# Substitutions in a minibinder against a DUF370 protein

The target is a DUF370 domain-containing protein from Bacillaceae.

Target sequence: MYLHIGEDILVKTDEVIAILDKQILQSSFIMREFLDRKKEMTVNLAKGSIKSIVVTNKHIYYSPLASVTLKKRSQQKTILINGS

Starting binder: QMQQRKQQIQMMIMMMKQAAKHLSGDFKEFGEAMIKQAEELMEEAESEKEIKKALQILTEFLEFMQRAQEIEEKQQ

The predicted pose of the binder on its target:
């Protein structure tokens, strides 16, 4: 099962560890510093403003899509499989 | 009221610390940074709004750590 996170990029939902709101970058110096140390694993999909951070086991994606949007997309695929 | 919510935050931090024991590498570093942030939020939060925001942030941190543990267990 795959999740679209922007720029036609698909990630496996099984590999997604977290979908974080951009506010984590604004509210946590510790988290910002950690993410800066991992920028070689970082893929920026946002041309303008970053709205969410998608963490997987290999990459950290800066996504232009809101965290609630991405969380809903992940749940909608699960709901469609079970809710039918 | 505020004492109950502070106890809830403390319990969530304990759960985060327990989850971090099962993490390795970059996930463990990330988890430890989240725990340190959570401890700072607990110490600094004094108003109802600050405590509710802290609980929201800690919920996201705990979900991250539990999910990371699940993924590491699948990859072994």

All structures and binding effects here are computed, not measured.

## Variant 1

Does the binder substitution Gln37Glu help or harm binding?

Result: It is predicted to help. The starting design has no convincing pose, whereas Glu37, in helix 2, hydrogen-bonds to target Ser28 and the backbone of Phe29 and Ile30. A carboxylate accepts hydrogen bonds well and may anchor the helix. This becomes the working design.

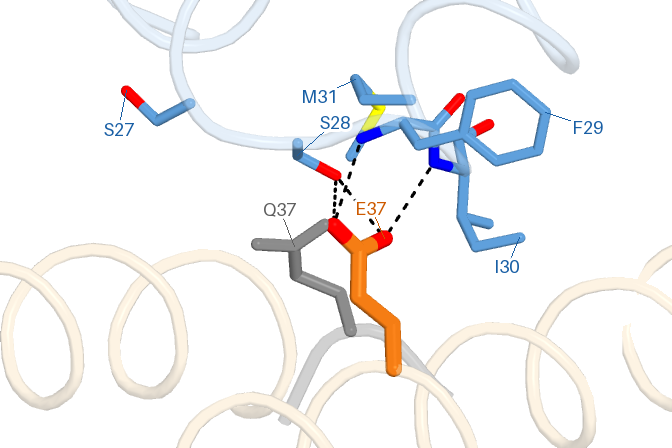
Gln37Glu near target Ser28, Phe29 and Ile30, with the old side chain gray, the new one orange and target residues blue. Throughout, dashed lines are the polar contacts of just the one model drawn; some don't hold up in repeat predictions, and the text doesn't count them.

## Variant 2

What does Ile71Leu do to target engagement?

Result: Probably nothing. In helix 3, leucine keeps isoleucine's contact with target Ile17 and adds Glu15. These similarly sized hydrophobes seem interchangeable here. Ile71 stays.

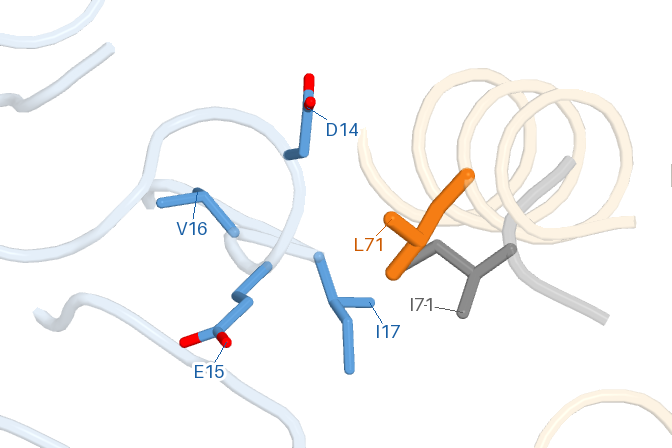
Ile71Leu beside target Glu15 and Ile17.

## Variant 3

Could Phe61Asp/Glu63Gly tighten the binder's hold?

Result: No, a looser hold is predicted, with no reliable pose. In helix 3, Phe61 rests against target Ser28 and Met31, and Glu63 pairs with target Lys71. Lost packing, lost charge pairing or glycine's flexibility could be responsible. Both substitutions are dropped.

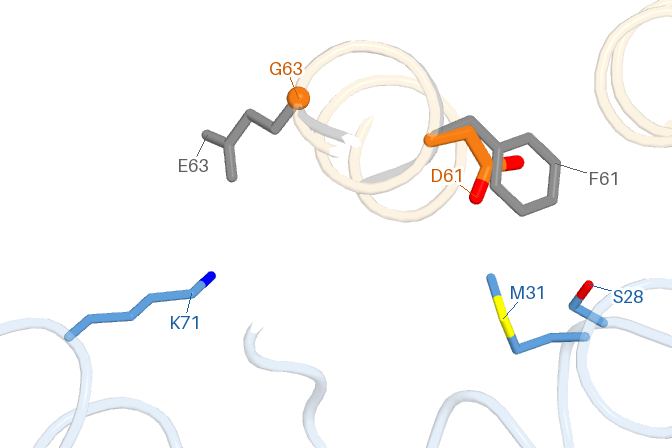
Phe61Asp/Glu63Gly overlaid on the earlier pose, with target Ser28, Met31 and Lys71.

## Variant 4

Does Phe30Lys reduce affinity?

Result: Yes, predicted affinity falls sharply, and the pose becomes uncertain. Phe30, in helix 2, lies against target Ile30, Met31 and Phe34, a nonpolar patch that probably cannot accommodate lysine's charge. Phe30 stays.

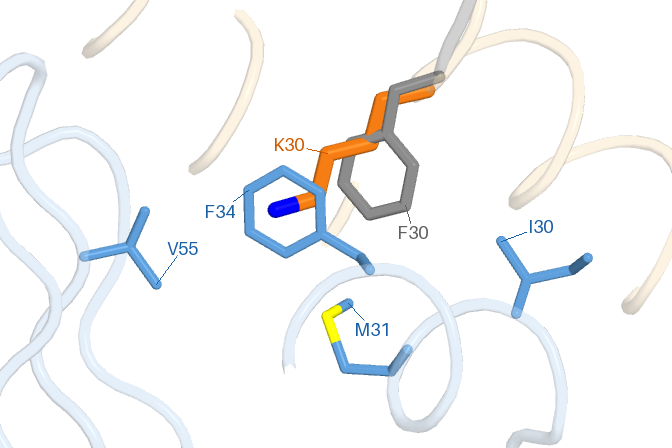
Phe30Lys overlaid on the earlier pose, with target Ile30, Met31 and Phe34.

## Variant 5

Should Glu37Gln/Ile71Met go into affinity maturation?

Result: No, it undermines predicted binding. Gln37 still touches target Ile30 but loses glutamate's hydrogen bonds, while Met71 contacts target Glu15 and Ile17 as leucine does. Binder Phe30 and Phe61 also lose packing. Variant 1 makes the reversal at 37 the likelier cause, though methionine is not tested alone.

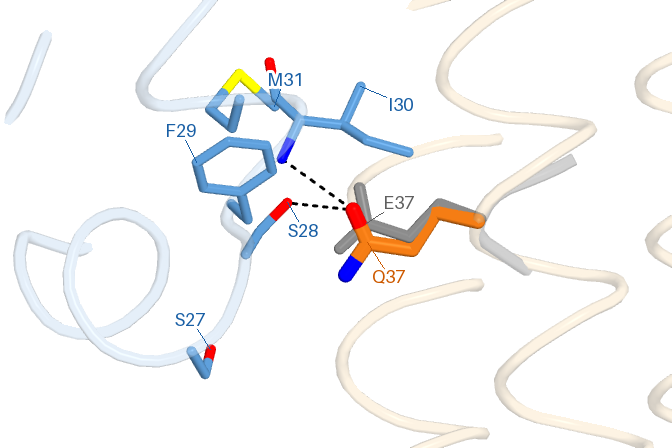
Glu37Gln near target Ser28, Phe29 and Ile30.

## Variant 6

Put plainly, does Glu63Asp help or harm?

Result: Neither, in the prediction. The shorter side chain gives up the salt bridge to target Lys71, which therefore seems dispensable. The working design is unchanged.

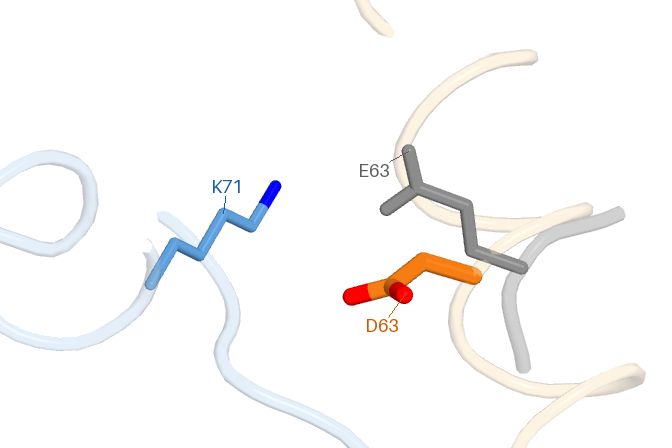
Glu63Asp with target Lys71.

## Variant 7

Predict the consequence of Ile71Thr for engagement.

Result: Engagement is predicted to be much weaker, with no dependable pose. Threonine is branched like isoleucine but smaller and more polar. Since leucine is tolerated, target Ile17 probably needs a substantial hydrophobic partner. Ile71 stays.

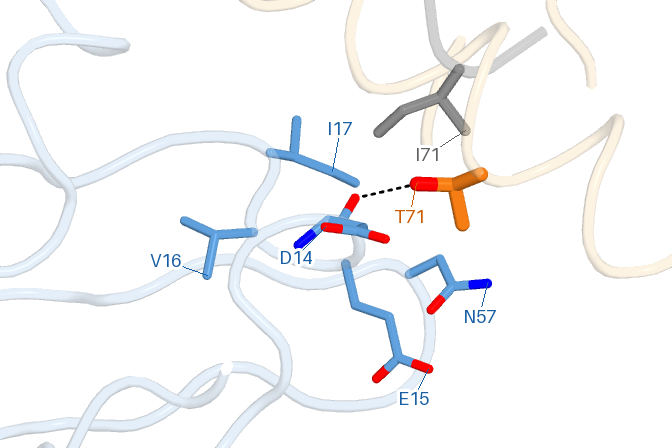
Ile71Thr near target Glu15, Val16 and Ile17.

## Variant 8

Could Asp26Leu/Glu29Asp give a tighter hold?

Result: Yes, the modelled hold is tighter. In helix 2, position 26 trades its salt bridge to target Lys38 for packing among Phe34, Lys38, Met41 and Asn57 through Ile60. Glu29 only grazes target Arg37, whereas Asp29 touches target Phe34 and takes over the Lys38 bridge.

The pose shifts: binder Phe30 leaves target Ile30 and gains Ala18, Leu20 and Ile81, and Glu37 loses its bond to the target Ile30 backbone. Burying leucine while preserving a charge pair may explain the gain. Both substitutions join the working design.

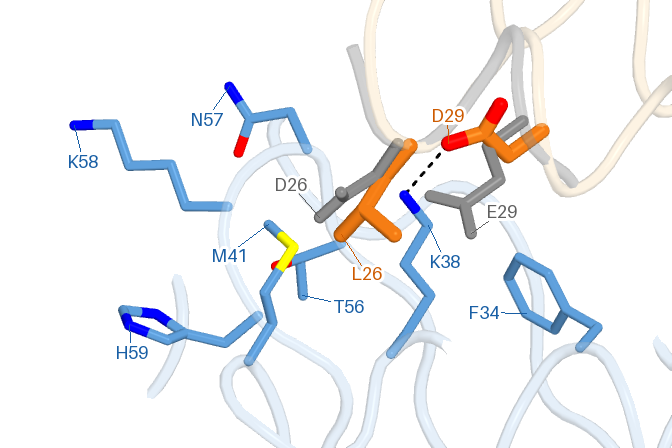
Asp26Leu/Glu29Asp near target Phe34, Lys38 and Met41, with the old binder overlaid on the new pose.

## Variant 9

Does Ile57Lys reduce affinity?

Result: No, predicted affinity increases. Ile57, in helix 3, has no consistent target contact. The longer lysine donates a hydrogen bond to the backbone of target Asn82, perhaps outweighing binder Glu63's lost contact with target Ile79. Lys57 is carried forward.

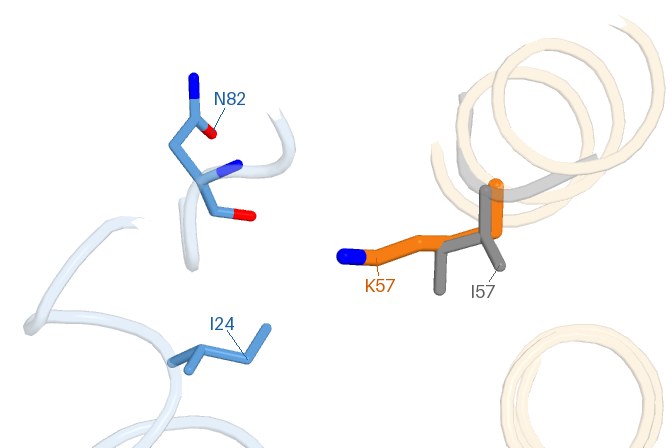
Ile57Lys with target Ile24 and Asn82.

## Variant 10

Should Arg67Phe/Gln75His go into affinity maturation?

Result: No, predicted binding suffers badly, and no credible pose emerges. In helix 3, Arg67 hydrogen-bonds to the backbone of target Thr13 and Val16 and touches Ile17, while Gln75 merely brushes target Asn57. Phenylalanine's ring cannot make those bonds, so it is the main suspect.

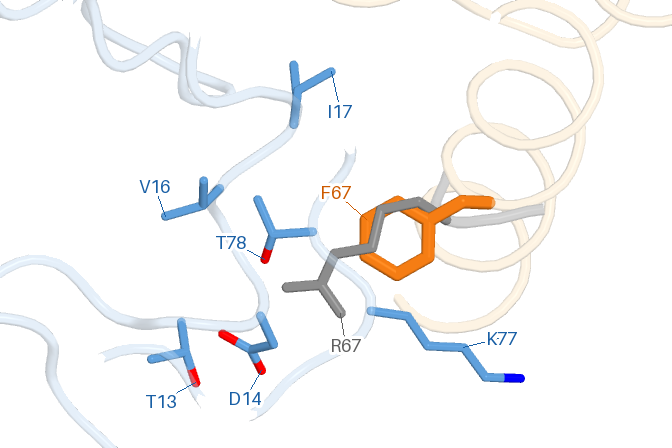
Arg67Phe near target Thr13, Val16 and Ile17.

## Variant 11

Does Phe27Ala/Phe64Asp help or harm?

Result: It helps, according to the model. Phe27, in helix 2, contacts target Ile17, Thr56 and Asn57, whereas alanine scarcely reaches Ile17. In helix 3, position 64 switches from target Ile17 to Ala18. Binder Phe30 now reaches target Ile17, and Arg67 bonds to that residue's backbone. Binder Phe30 and Met34 lose target Ile81, and Lys57 loses its hydrogen bond.

Removing two large rings may let the helices settle around target Ile17, though neither substitution can be credited separately. This becomes the working design.

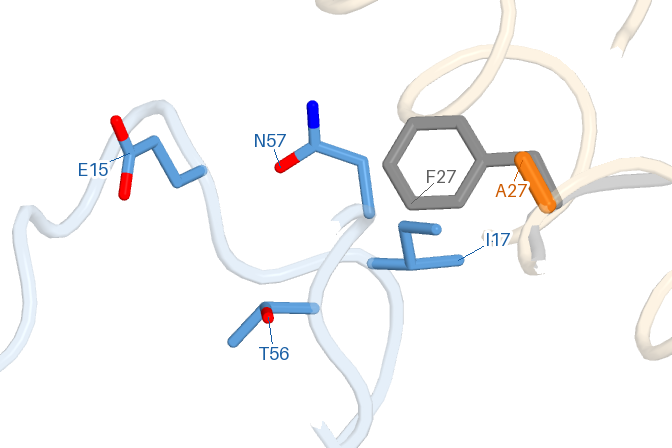
Phe27Ala near target Ile17, Thr56 and Asn57.

## Variant 12

How does His22Lys/Arg67Phe affect engagement?

Result: Far weaker engagement is expected. Position 22, in helix 1, makes no lasting target contact either way. Phe67 touches target Val16 in place of arginine's bond to the Ile17 backbone, and binder Ile71 loses target Ile17 and Asn57. Suspicion again falls on position 67, and the pair is dropped.

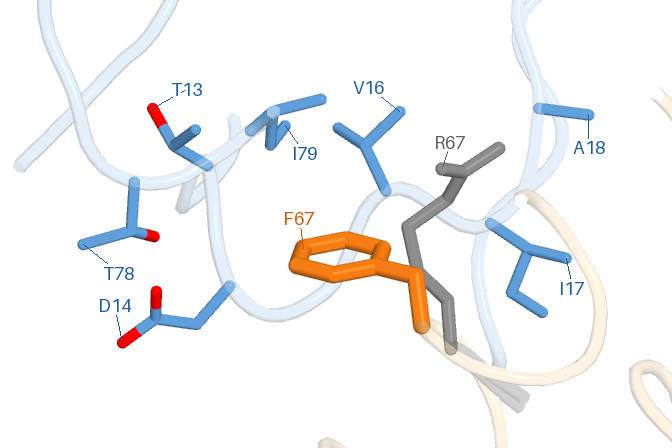
Arg67Phe beside target Val16, Ile17 and Ala18.

## Variant 13

Could Gln1Asn/Gln75His tighten the hold?

Result: No, the predicted hold stays similar. The binder's first residue has no regular target contact in either form. His75 replaces glutamine's hydrogen bond to target Asn57 with glancing contacts to Glu15 and Asn57, so that bond appears optional. The working design stands.

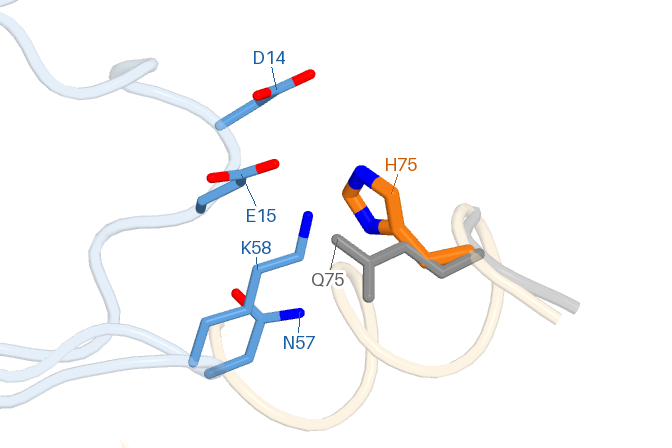
Gln75His near target Glu15 and Asn57.

## Variant 14

Does Arg67Phe/Gln75His reduce the current working design's affinity?

Result: Yes, computed affinity drops steeply. The hydrogen bonds to target Asn57 and the Ile17 backbone both vanish. Binder Ala33 loses target Met31, and Ile71 loses target Asn57. Because variant 13 tolerates His75, Phe67 is the probable cause. Neither is kept.

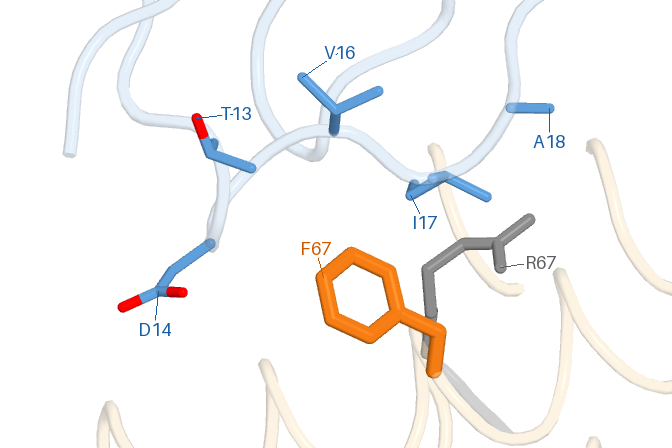
Arg67Phe with target Thr13, Val16 and Ile17.

## Variant 15

Should Glu40Tyr/Ile71His go into affinity maturation?

Result: No, it severely undermines modelled binding. Tyr40, in helix 2, keeps glutamate's contact with target Ile30 and adds Phe29. Ile71 packs along target Asp14 through Ile17 and against Asn57. Histidine retains only the Glu15 packing and hydrogen-bonds to Asn57, while binder Gln75 loses its own bond there. Lost hydrophobic packing would fit the threonine result, although Tyr40 may contribute.

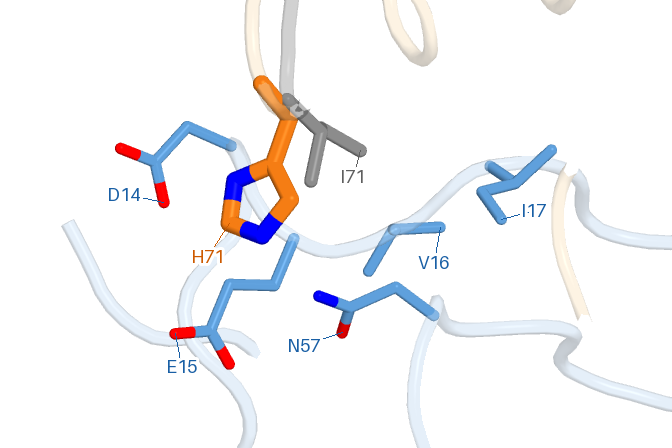
Ile71His near target Glu15, Ile17 and Asn57.

## Variant 16

Does Arg67Phe alone help or harm?

Result: It harms predicted binding greatly. Contact with target Val16 again replaces the hydrogen bond to the Ile17 backbone. This substitution alone is thus enough for a large loss, probably because the target's backbone here needs a polar partner. Arg67 stays.

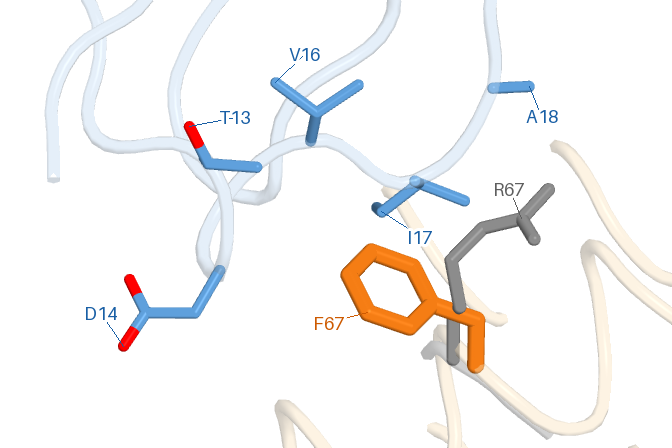
Arg67Phe alongside target Val16 and Ile17.

## What the predictions favor

The best design is variant 11, carrying Asp26Leu/Phe27Ala/Glu29Asp/Gln37Glu/Ile57Lys/Phe64Asp. It has a confident modelled interface and far better predicted binding than the start.

Final binder: QMQQRKQQIQMMIMMMKQAAKHLSGLAKDFGEAMIKEAEELMEEAESEKEIKKALQKLTEFLEDMQRAQEIEEKQQ

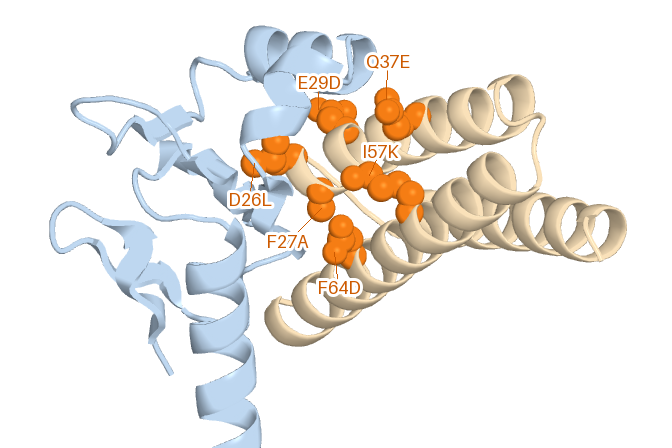
The final complex, with the target pale blue, the binder pale orange and side chains that differ from the start as orange spheres.

On binder helix 2, the predictions favor hydrophobes at 26 and 30: leucine among target Phe34, Met41 and Ile60, and phenylalanine against target Ile17, Ala18, Leu20, Met31, Phe34 and Val55. Acids flank them, with Asp29 pairing with target Lys38 and Glu37 bonding to target Ser28.

On helix 3, they favor arginine at 67 for the target's backbone and a hydrophobe such as isoleucine or leucine at 71 for target Ile17. Lys57 helps when introduced, though its bond does not persist. The salt bridge from 63 and the hydrogen bond from 75 seem dispensable.

Near target Ile17, the smaller Ala27 and Asp64 together are preferred to two phenylalanines. The predictions argue against lysine at 30, phenylalanine at 67 and threonine at 71, and, less certainly, against histidine at 71 and the Phe61Asp/Glu63Gly pair.